Q: What is the target?

A: A multi-sensor hybrid histidine kinase from Cyclobacteriaceae, possibly just one domain of it. The binder is a 117-residue nanobody.

Q: The target sequence is: MDQGQKKLYNLVNLEEISGGSQEFINEMIKLFISQAEITIDGFNQAINKKDFATIRDLAHQIKPSIDNIKITTLMPIIREVERLAETEGTSENLALNIDTVNSELEIVIQQLQMELN

The starting nanobody is: EVQLVESGGGLVQPGGSLRLSCVGSGRDIGSSVLGWYRQAPGQEPEFLARISSSDRTEYADSVKGRFTISRDLAKSTVYLQMDYLKPEDTAVYYCNAISSSNFEMAWGQGTQVTVSS

Backbone model:
């Protein structure tokens, strides 16, 4: 399967408000990549420290971005991370869902970086 | 959460001027991308102007030279100065803010501008 050709996101919402500005689109892409990288690093550090409050906050903070660029496969998973971190942080499922979120975000980052080139 | 409230609309004669204000609460607008849009009945929303967190501005071709976006961070306010108004500028005008940290987007409820002789 050629994984590099199927996008996990779409940019329709950003394009609708861009006014035709590719510069605006590119800046929003760069902002998402930065947020995603911070989130991946934050999840990795927080799970190792059992800092479930930070995990909850990171998951909560990225949801608007995931929705805005329509990473539809990720939304239910990030919601489950938020829920588990809030109520069942010691569950082995929290770490599994974080691994899935991080893997999906890394693919999205790679795909978005190709948009900038 | 951010809330945006537009004001300054009204009835004006062709060739006249108006200044729209959009007051933001619940967030530092200094870290947001701020914009103005308009929508006339039966038409798609139209991008007008945008100002970045670094004060870089962009304008739609239809208003360039007539409209000026600016912001006053001390008052948490973004402005749209509209000069040389034409009947085709008649619309509901909306401000928009996009957080540069998490893509959270907010829209105001709109203010009516009517340009009529």
């Amino acid at each position: 399967m050629d994984q590099g050709q199927k996008k996990l996101y779409n940019l329709v919402n950003l394009e609708e408000i861009s006014g035709g500005s590719q510069e605006f689109i590119n800046e929003m892409i760069k902002l998402f990549i930065s947020q995603a990288e911070i989130t991946i690093d934050g999840f990795n550090q927080a799970i190792n420290k059992k800092d479930f409050a930070t995990i909850r906050d990171l998951a909560h903070q990225i949801k608007p971005s995931i929705d805005n660029i329509k990473i539809t496969t990720l939304m239910p998973i990030i919601r489950e991370v938020e829920r588990l971190a809030e109520t069942e942080g010691t569950s082995e499922n929290l770490a599994l869902n974080i691994d899935t979120v991080n893997s999906e975000l890394e693919i999205v980052i790679q795909q978005l970086q190709m948009e900038l080139n | 959460e951010v809330q945006l409230v537009e004001s300054g609309g009204g009835l004006v004669q062709p060739g006249g001027s108006l200044r729209l204000s959009c007051v933001g609460s619940g967030r530092d607008i200094g870290s947001s991308v701020l914009g103005w849009y308009r929508q006339a009945p039966g038409q798609e929303p139209e991008f007008l102007a945008r100002i970045s967190s670094s004060d870089r501005t962009e304008y739609a071709d239809s208003v360039k030279g007539r409209f000026t976006i600016s912001r006053d961070l001390a008052k948490s306010t973004v402005y749209l100065q509209m000069d040389y108004l034409k009947p085709e500028d008649t619309a509901v005008y909306y401000c928009n803010a996009i957080s540069s940290s998490n893509f959270e987007m907010a829209w105001g409820q709109g203010t009516q501008v009517t340009v009529s002789s």

Where do they meet?

A: On a mostly helical surface, where the target's L14, I17, F24, M28, L31 and F32 form a hydrophobic patch, with polar S65 and N68 nearby and a loop carrying G19 and S21. The nanobody uses CDR2, CDR3 and part of its framework. Numbering is sequential along each chain, rather than by an antibody scheme.

All structures and binding outcomes here are computed predictions, not measurements. Each step places mutations in the binder and is compared with the parent sequence, the best design so far. Only an improvement replaces that parent.

Q: Is binding predicted to get better or worse with E58Y and S101T?

A: Much worse. In CDR2, E58 hydrogen-bonds to the target's S21, despite lying near the like-charged E23. In CDR3, S101 only grazes the target's Q35. The variant has no reliable pose. Losing the S21 bond may outweigh any relief of repulsion, but the two mutations cannot be separated.

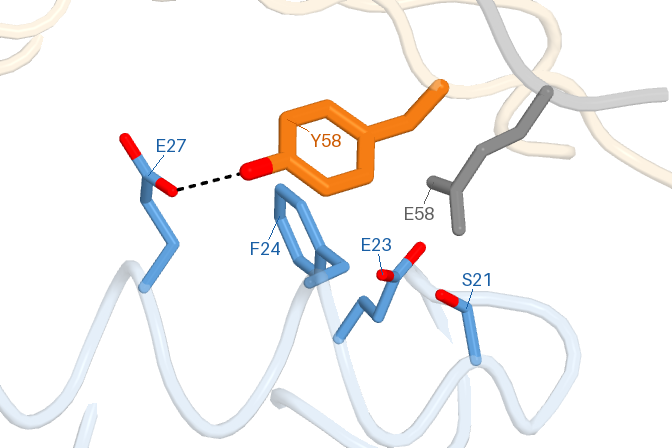
E58Y near the target's S21 and E23, with the old side chain gray, the new one orange and target residues blue. In every panel, a dashed line is a polar contact in that particular model; the text goes by what most predictions agree on, which may be fewer bonds.

Q: With S100F and F103N, would you expect a stronger or weaker binder?

A: Far weaker, by prediction. Both lie in CDR3: S100 rests against the target's L31, while F103 nestles among L14, M28, L31, F32, S65 and N68. No convincing complex forms. Plausibly, asparagine is too polar for that pocket, or the new ring crowds L31.

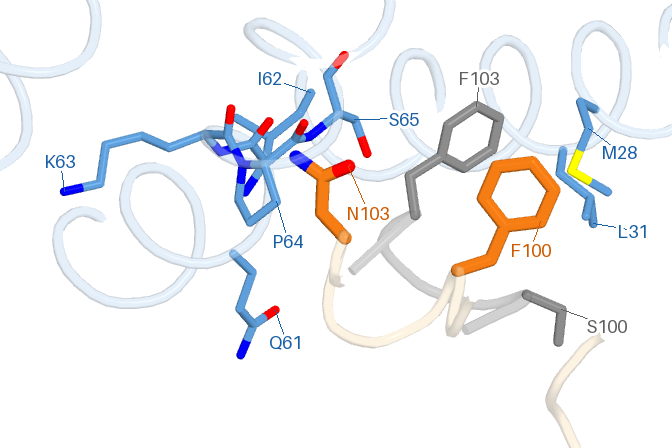
F103N and S100F overlaid on the parent's pose, near the target's M28, L31 and S65.

Q: Does F103Y enhance predicted binding?

A: No, it reduces it sharply, and the binder's placement becomes uncertain. Tyrosine adds just a hydroxyl, which suggests that the pocket by the target's M28, L31 and F32 lacks either room or a partner for a polar tip.

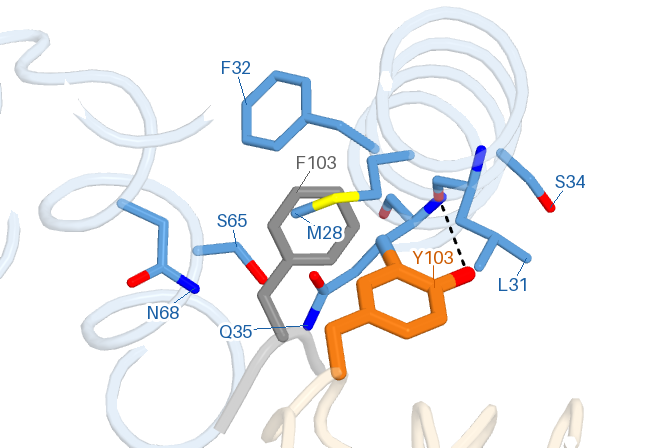
F103Y beside the target's M28, L31, F32 and N68.

Q: Rate R50I, N102S and F103L together as positive, negative or null for affinity.

A: Negative, most likely. R50, in CDR2, hydrogen-bonds to the backbone of the target's I17 and S18 and lies against S18 and F24. Isoleucine cannot make those bonds. N102 bonds through its own backbone to the target's S65, and F103 fills the pocket. With no trustworthy pose, the loss cannot be assigned to one mutation.

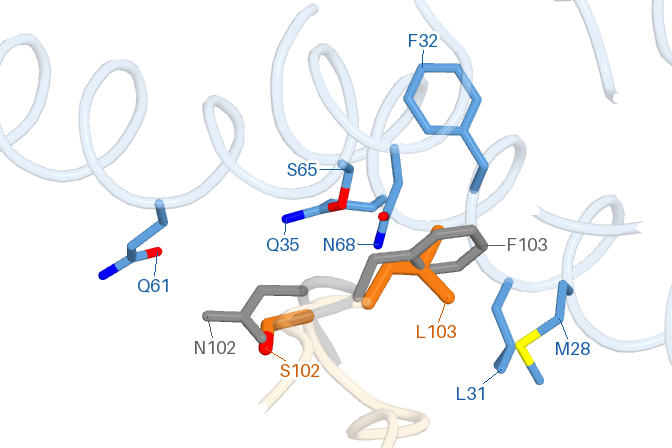
F103L and N102S near the target's M28, L31, Q61 and S65.

Q: Does modelled binding get better or worse with I98M?

A: Much worse. I98, in CDR3, sits against the target's I17 and F24, and the variant finds no dependable pose. Methionine is also hydrophobic, so isoleucine's compact, branched shape is probably what matters.

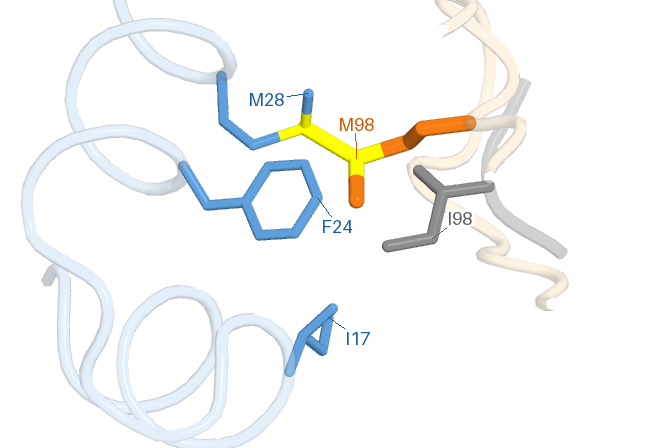
I98M beside the target's I17, F24 and M28.

Q: Would S101T, N102K and F103R make a stronger or weaker binder?

A: A far weaker one is predicted. These neighbours normally reach the target's Q35, S65 and hydrophobic pocket, respectively, and the variant has no clear binding mode. Burying arginine's charge in the pocket is a likely cost, though it is not isolated.

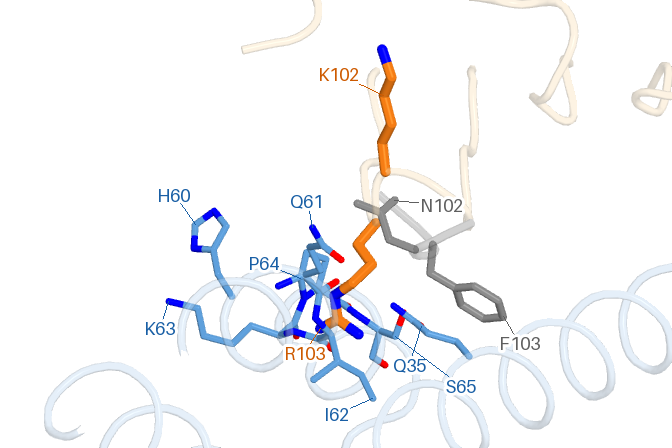
F103R and N102K overlaid on the parent's pose, near the target's Q61, P64 and S65.

Q: Do R50T, R56K and N102I enhance predicted binding?

A: No, they greatly reduce it, leaving no credible pose. In CDR2, R56 forms a salt bridge with the target's E23, which lysine could in principle keep. Threonine is probably too short for R50's bonds to the target backbone, and branched isoleucine may distort the loop beside S65.

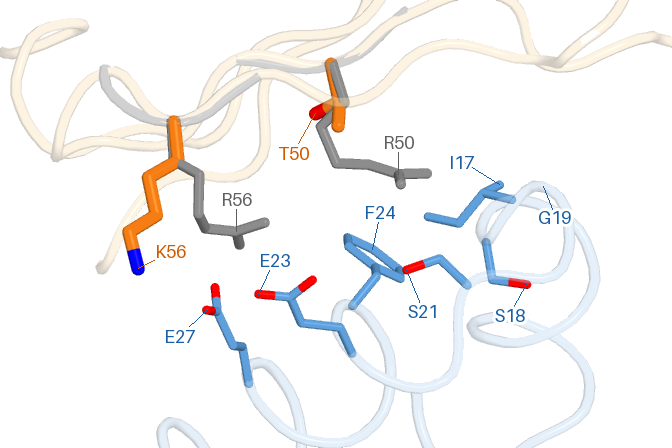
R50T and R56K overlaid on the parent's pose, near the target's I17, S18 and E23.

Q: Rate I29L with F103L for affinity.

A: Positive, most likely, and the pair becomes the parent sequence. Position 29, in CDR1, has no steady target contact before or after. L103 still meets the target's M28, L31, S65 and N68. It gives up L14 and F32 but adds a hydrogen bond from its backbone to N68, while N102 now leans on the target's P64. A smaller hydrophobic residue may let the loop settle better, although I29L could contribute indirectly.

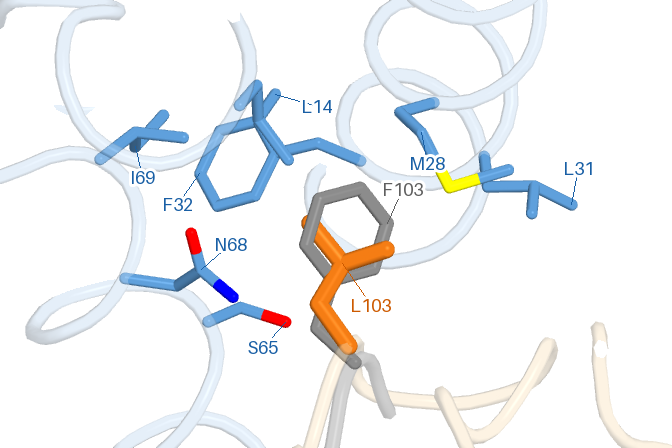
F103L among the target's M28, L31, F32, S65 and N68.

Q: Is binding expected to get better or worse with L103N?

A: Much worse. Leucine's contacts with the target's M28, L31, S65 and N68 give way to an unresolved pose. Asparagine is similar in size but polar, so the pocket appears to need hydrocarbon.

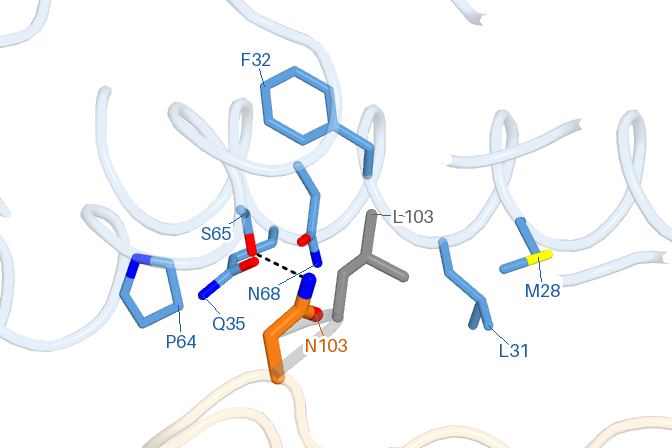
L103N near the target's M28, L31 and N68.

Q: Would you call the R50F, N102F and M105T variant stronger or weaker?

A: Far weaker, as modelled, with no settled pose. R50 loses the group that bonds to the target's I17 and S18. In this parent, N102 bonds to the target's Q61 backbone and S65 and touches P64, a snug setting for a ring. M105, in CDR3, covers the target's I17, which threonine may not reach. Any of these could be responsible.

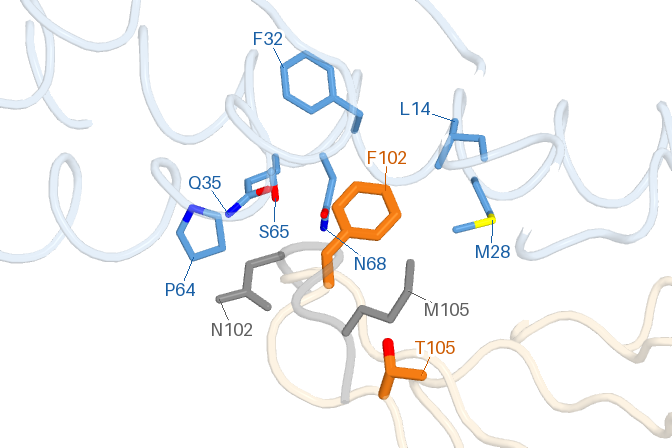
N102F and M105T near the target's M28, P64, S65 and N68.

Q: Do R50Q, R56K and N102Y enhance predicted binding?

A: No, it drops steeply and the complex is poorly defined. R56 here pairs with both E23 and E27 of the target. Glutamine at 50 can donate hydrogen bonds but lacks arginine's reach and charge, and tyrosine at 102 may be too bulky beside P64. Their individual effects are unknown.

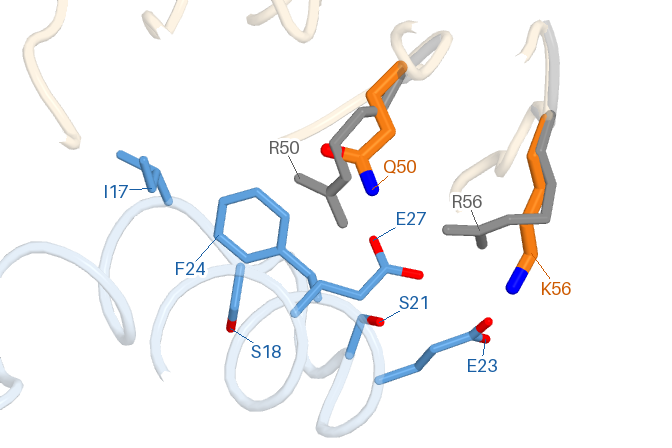
R50Q and R56K overlaid on the parent's pose, near the target's S18, E23 and E27.

Q: Rate I98F with N102W for affinity.

A: Strongly negative, most likely. Large rings replace I98, against the target's I17 and F24, and N102, against P64 and S65. No reliable pose emerges, perhaps because one or both spots are overfilled.

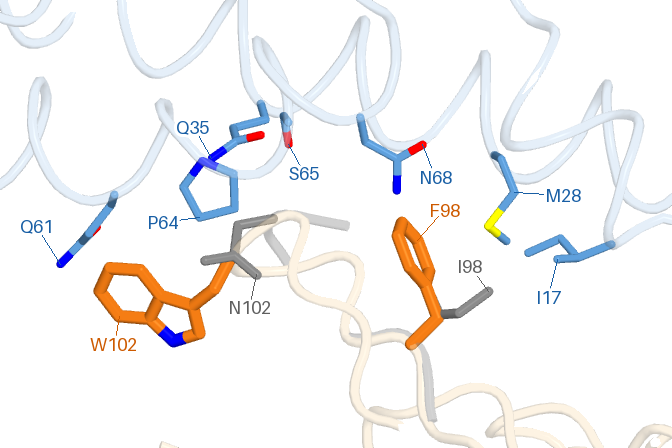
N102W and I98F overlaid on the parent's pose, near the target's I17, M28, P64 and S65.

Q: Does predicted binding get better or worse with S52G, R56K and S100T?

A: Better, and all three join the parent sequence. Position 52, in CDR2, makes no lasting target contact either way. K56 keeps the salt bridge to the target's E23 but not E27. T100 rests on the target's L31, which serine only skimmed in the parent. Elsewhere, M105 gains the target's N13, while I98 loses F24 and L103 loses L31. Threonine's extra methyl is a plausible benefit, but the credit belongs to the trio.

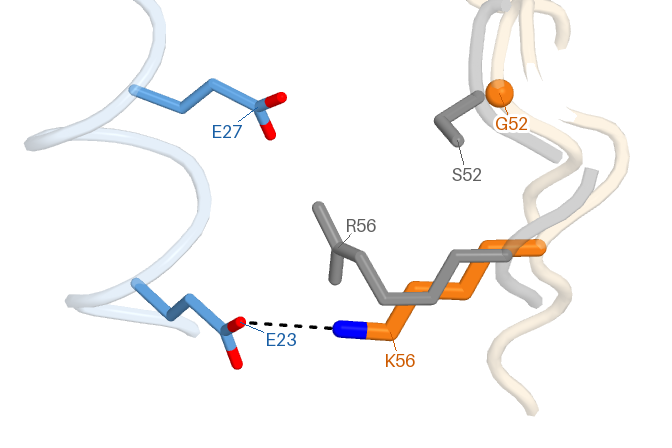
R56K and S52G, with the target's E23 and E27.

Q: Would S101L give a stronger or weaker binder?

A: Stronger, by prediction, so it is carried forward. Leucine only brushes the target's Q35, as serine does, and the contacts do not explain the gain.

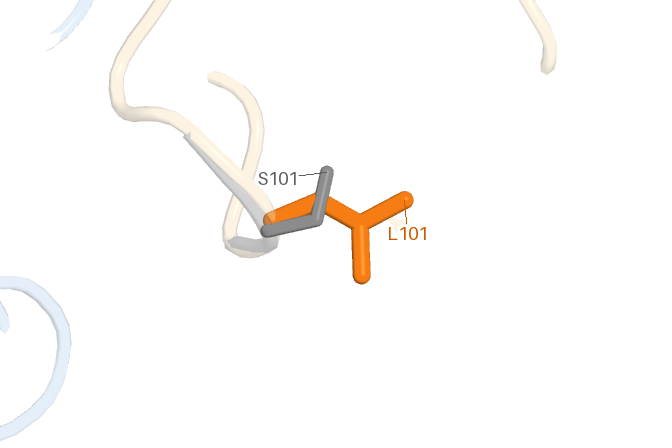
S101L, with no target residue close enough to be drawn.

Q: Does T100A enhance modelled binding?

A: No, it reduces it greatly. Threonine sits firmly on the target's L31, whereas alanine scarcely reaches it. That contact seems valuable in this parent. Since serine serves in earlier parents, the missing hydroxyl may matter too.

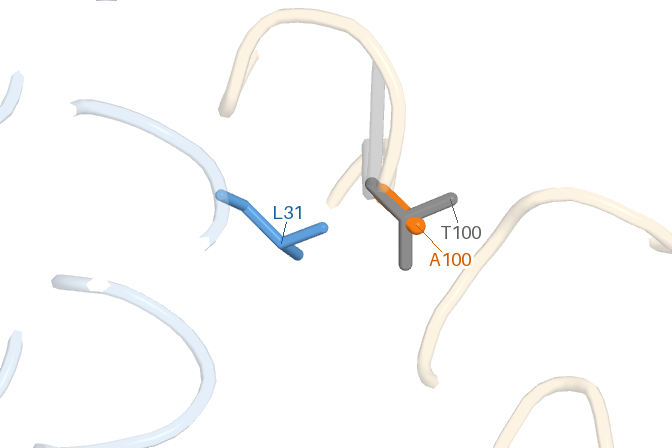
T100A beside the target's L31.

Q: Rate N102L for affinity.

A: Strongly negative, most likely. L102 keeps a hydrogen bond from its backbone to the target's S65, but loses the backbone-to-backbone bond there and the contact with P64. I98 trades the target's I17 for F24, and L103 lets go of N68, which M105 picks up. The spread of changes suggests that asparagine helps position the whole loop.

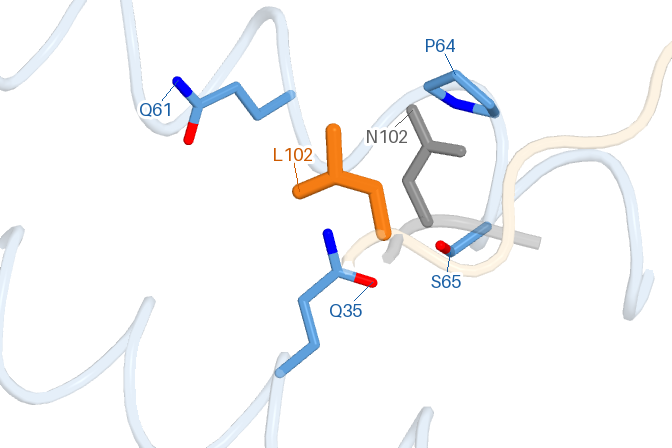
N102L near the target's Q61, P64 and S65.

Q: Is binding expected to get better or worse with N96H and L101F?

A: Most likely neither, so the parent sequence stays. In CDR3, H96 presses on the target's I17, which asparagine hardly touches, and F101 meets Q61 instead of skimming Q35. M105, however, exchanges I17 for the target's N68. The gains and the loss may cancel.

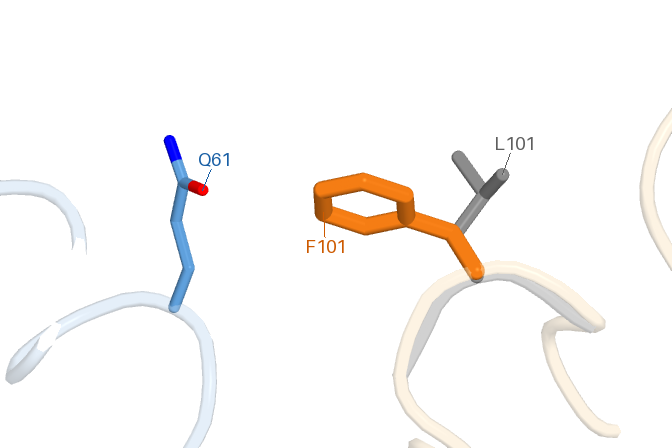
L101F beside the target's Q61.

Q: Would I98L, N102A and L103R make a stronger or weaker binder?

A: Far weaker, according to the prediction, with no well-defined pose. The variant reshapes position 98, now against the target's I17 and M28, trims the asparagine beside P64, and puts a charge where L103 meets M28 and F32. All three are plausible costs.

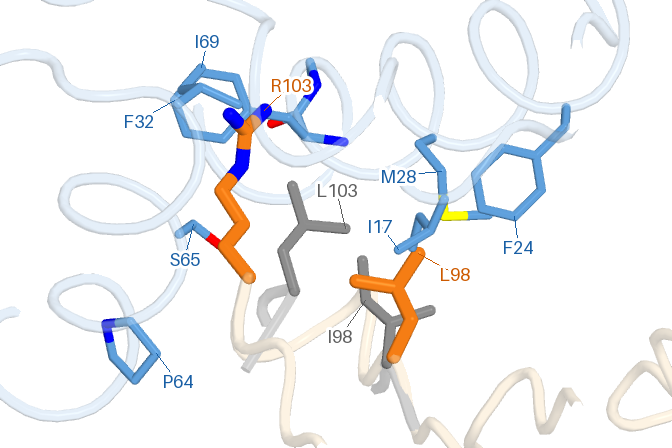
L103R and I98L overlaid on the parent's pose, near the target's I17, M28, F32 and S65.

Q: Does R50N enhance predicted binding?

A: No, it reduces it severely, and the pose becomes unreliable. Arginine bonds to the backbone of the target's I17 and S18 while lying against F24. Asparagine is probably too short to do both, a reading consistent with every other variant at 50.

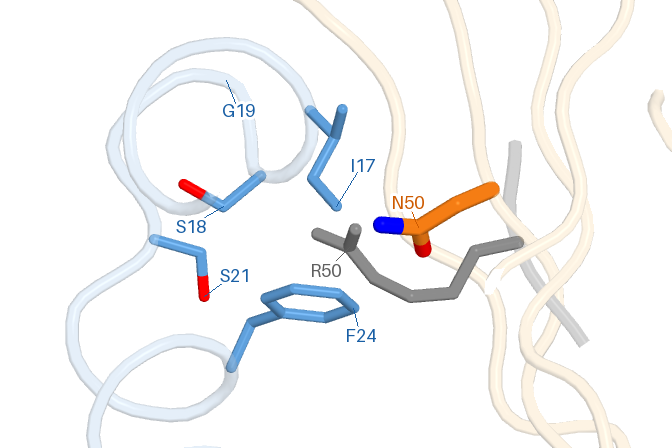
R50N near the target's I17, S18 and F24.

Q: Which design comes out best overall?

A: The one carrying I29L, S52G, R56K, S100T, S101L and F103L. It is predicted to bind far better than the start, with a confidently modelled interface.

Its sequence is: EVQLVESGGGLVQPGGSLRLSCVGSGRDLGSSVLGWYRQAPGQEPEFLARIGSSDKTEYADSVKGRFTISRDLAKSTVYLQMDYLKPEDTAVYYCNAISTLNLEMAWGQGTQVTVSS

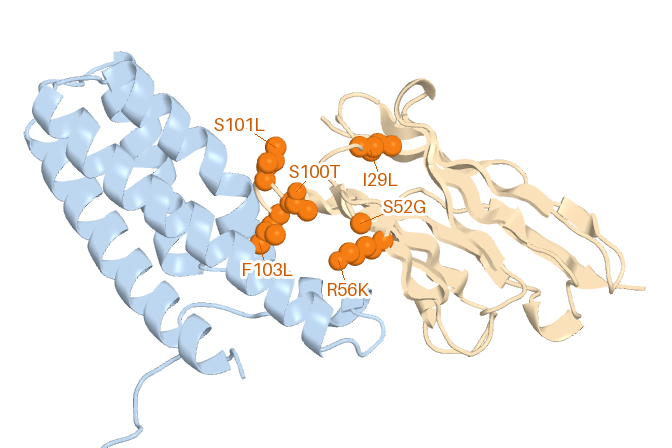
The whole final complex, with the target pale blue, the binder pale orange and side chains that differ from the start as orange spheres.

Q: What does this target want from a binder?

A: The predictions favor a closely fitted CDR3 over the hydrophobic patch. That means branched I98 against the target's I17 and M28, threonine at 100 on L31, and a nonpolar residue at 103 against M28 and F32, with leucine in the best design. Asparagine is favored at 102, where the loop's backbone bonds to the target's S65. Leucine at 101 helps for reasons that remain unclear.

They also favor keeping long, hydrogen-bonding R50 at the backbone of the target's I17 and S18. The binder's Y37, M105 and W107 surround I17, F47 covers G19, and E104 touches P64, though none of these is tested alone.

The predictions argue against polar or charged groups at 103, replacing R50 or N102, reshaping I98, and shrinking position 100 to alanine.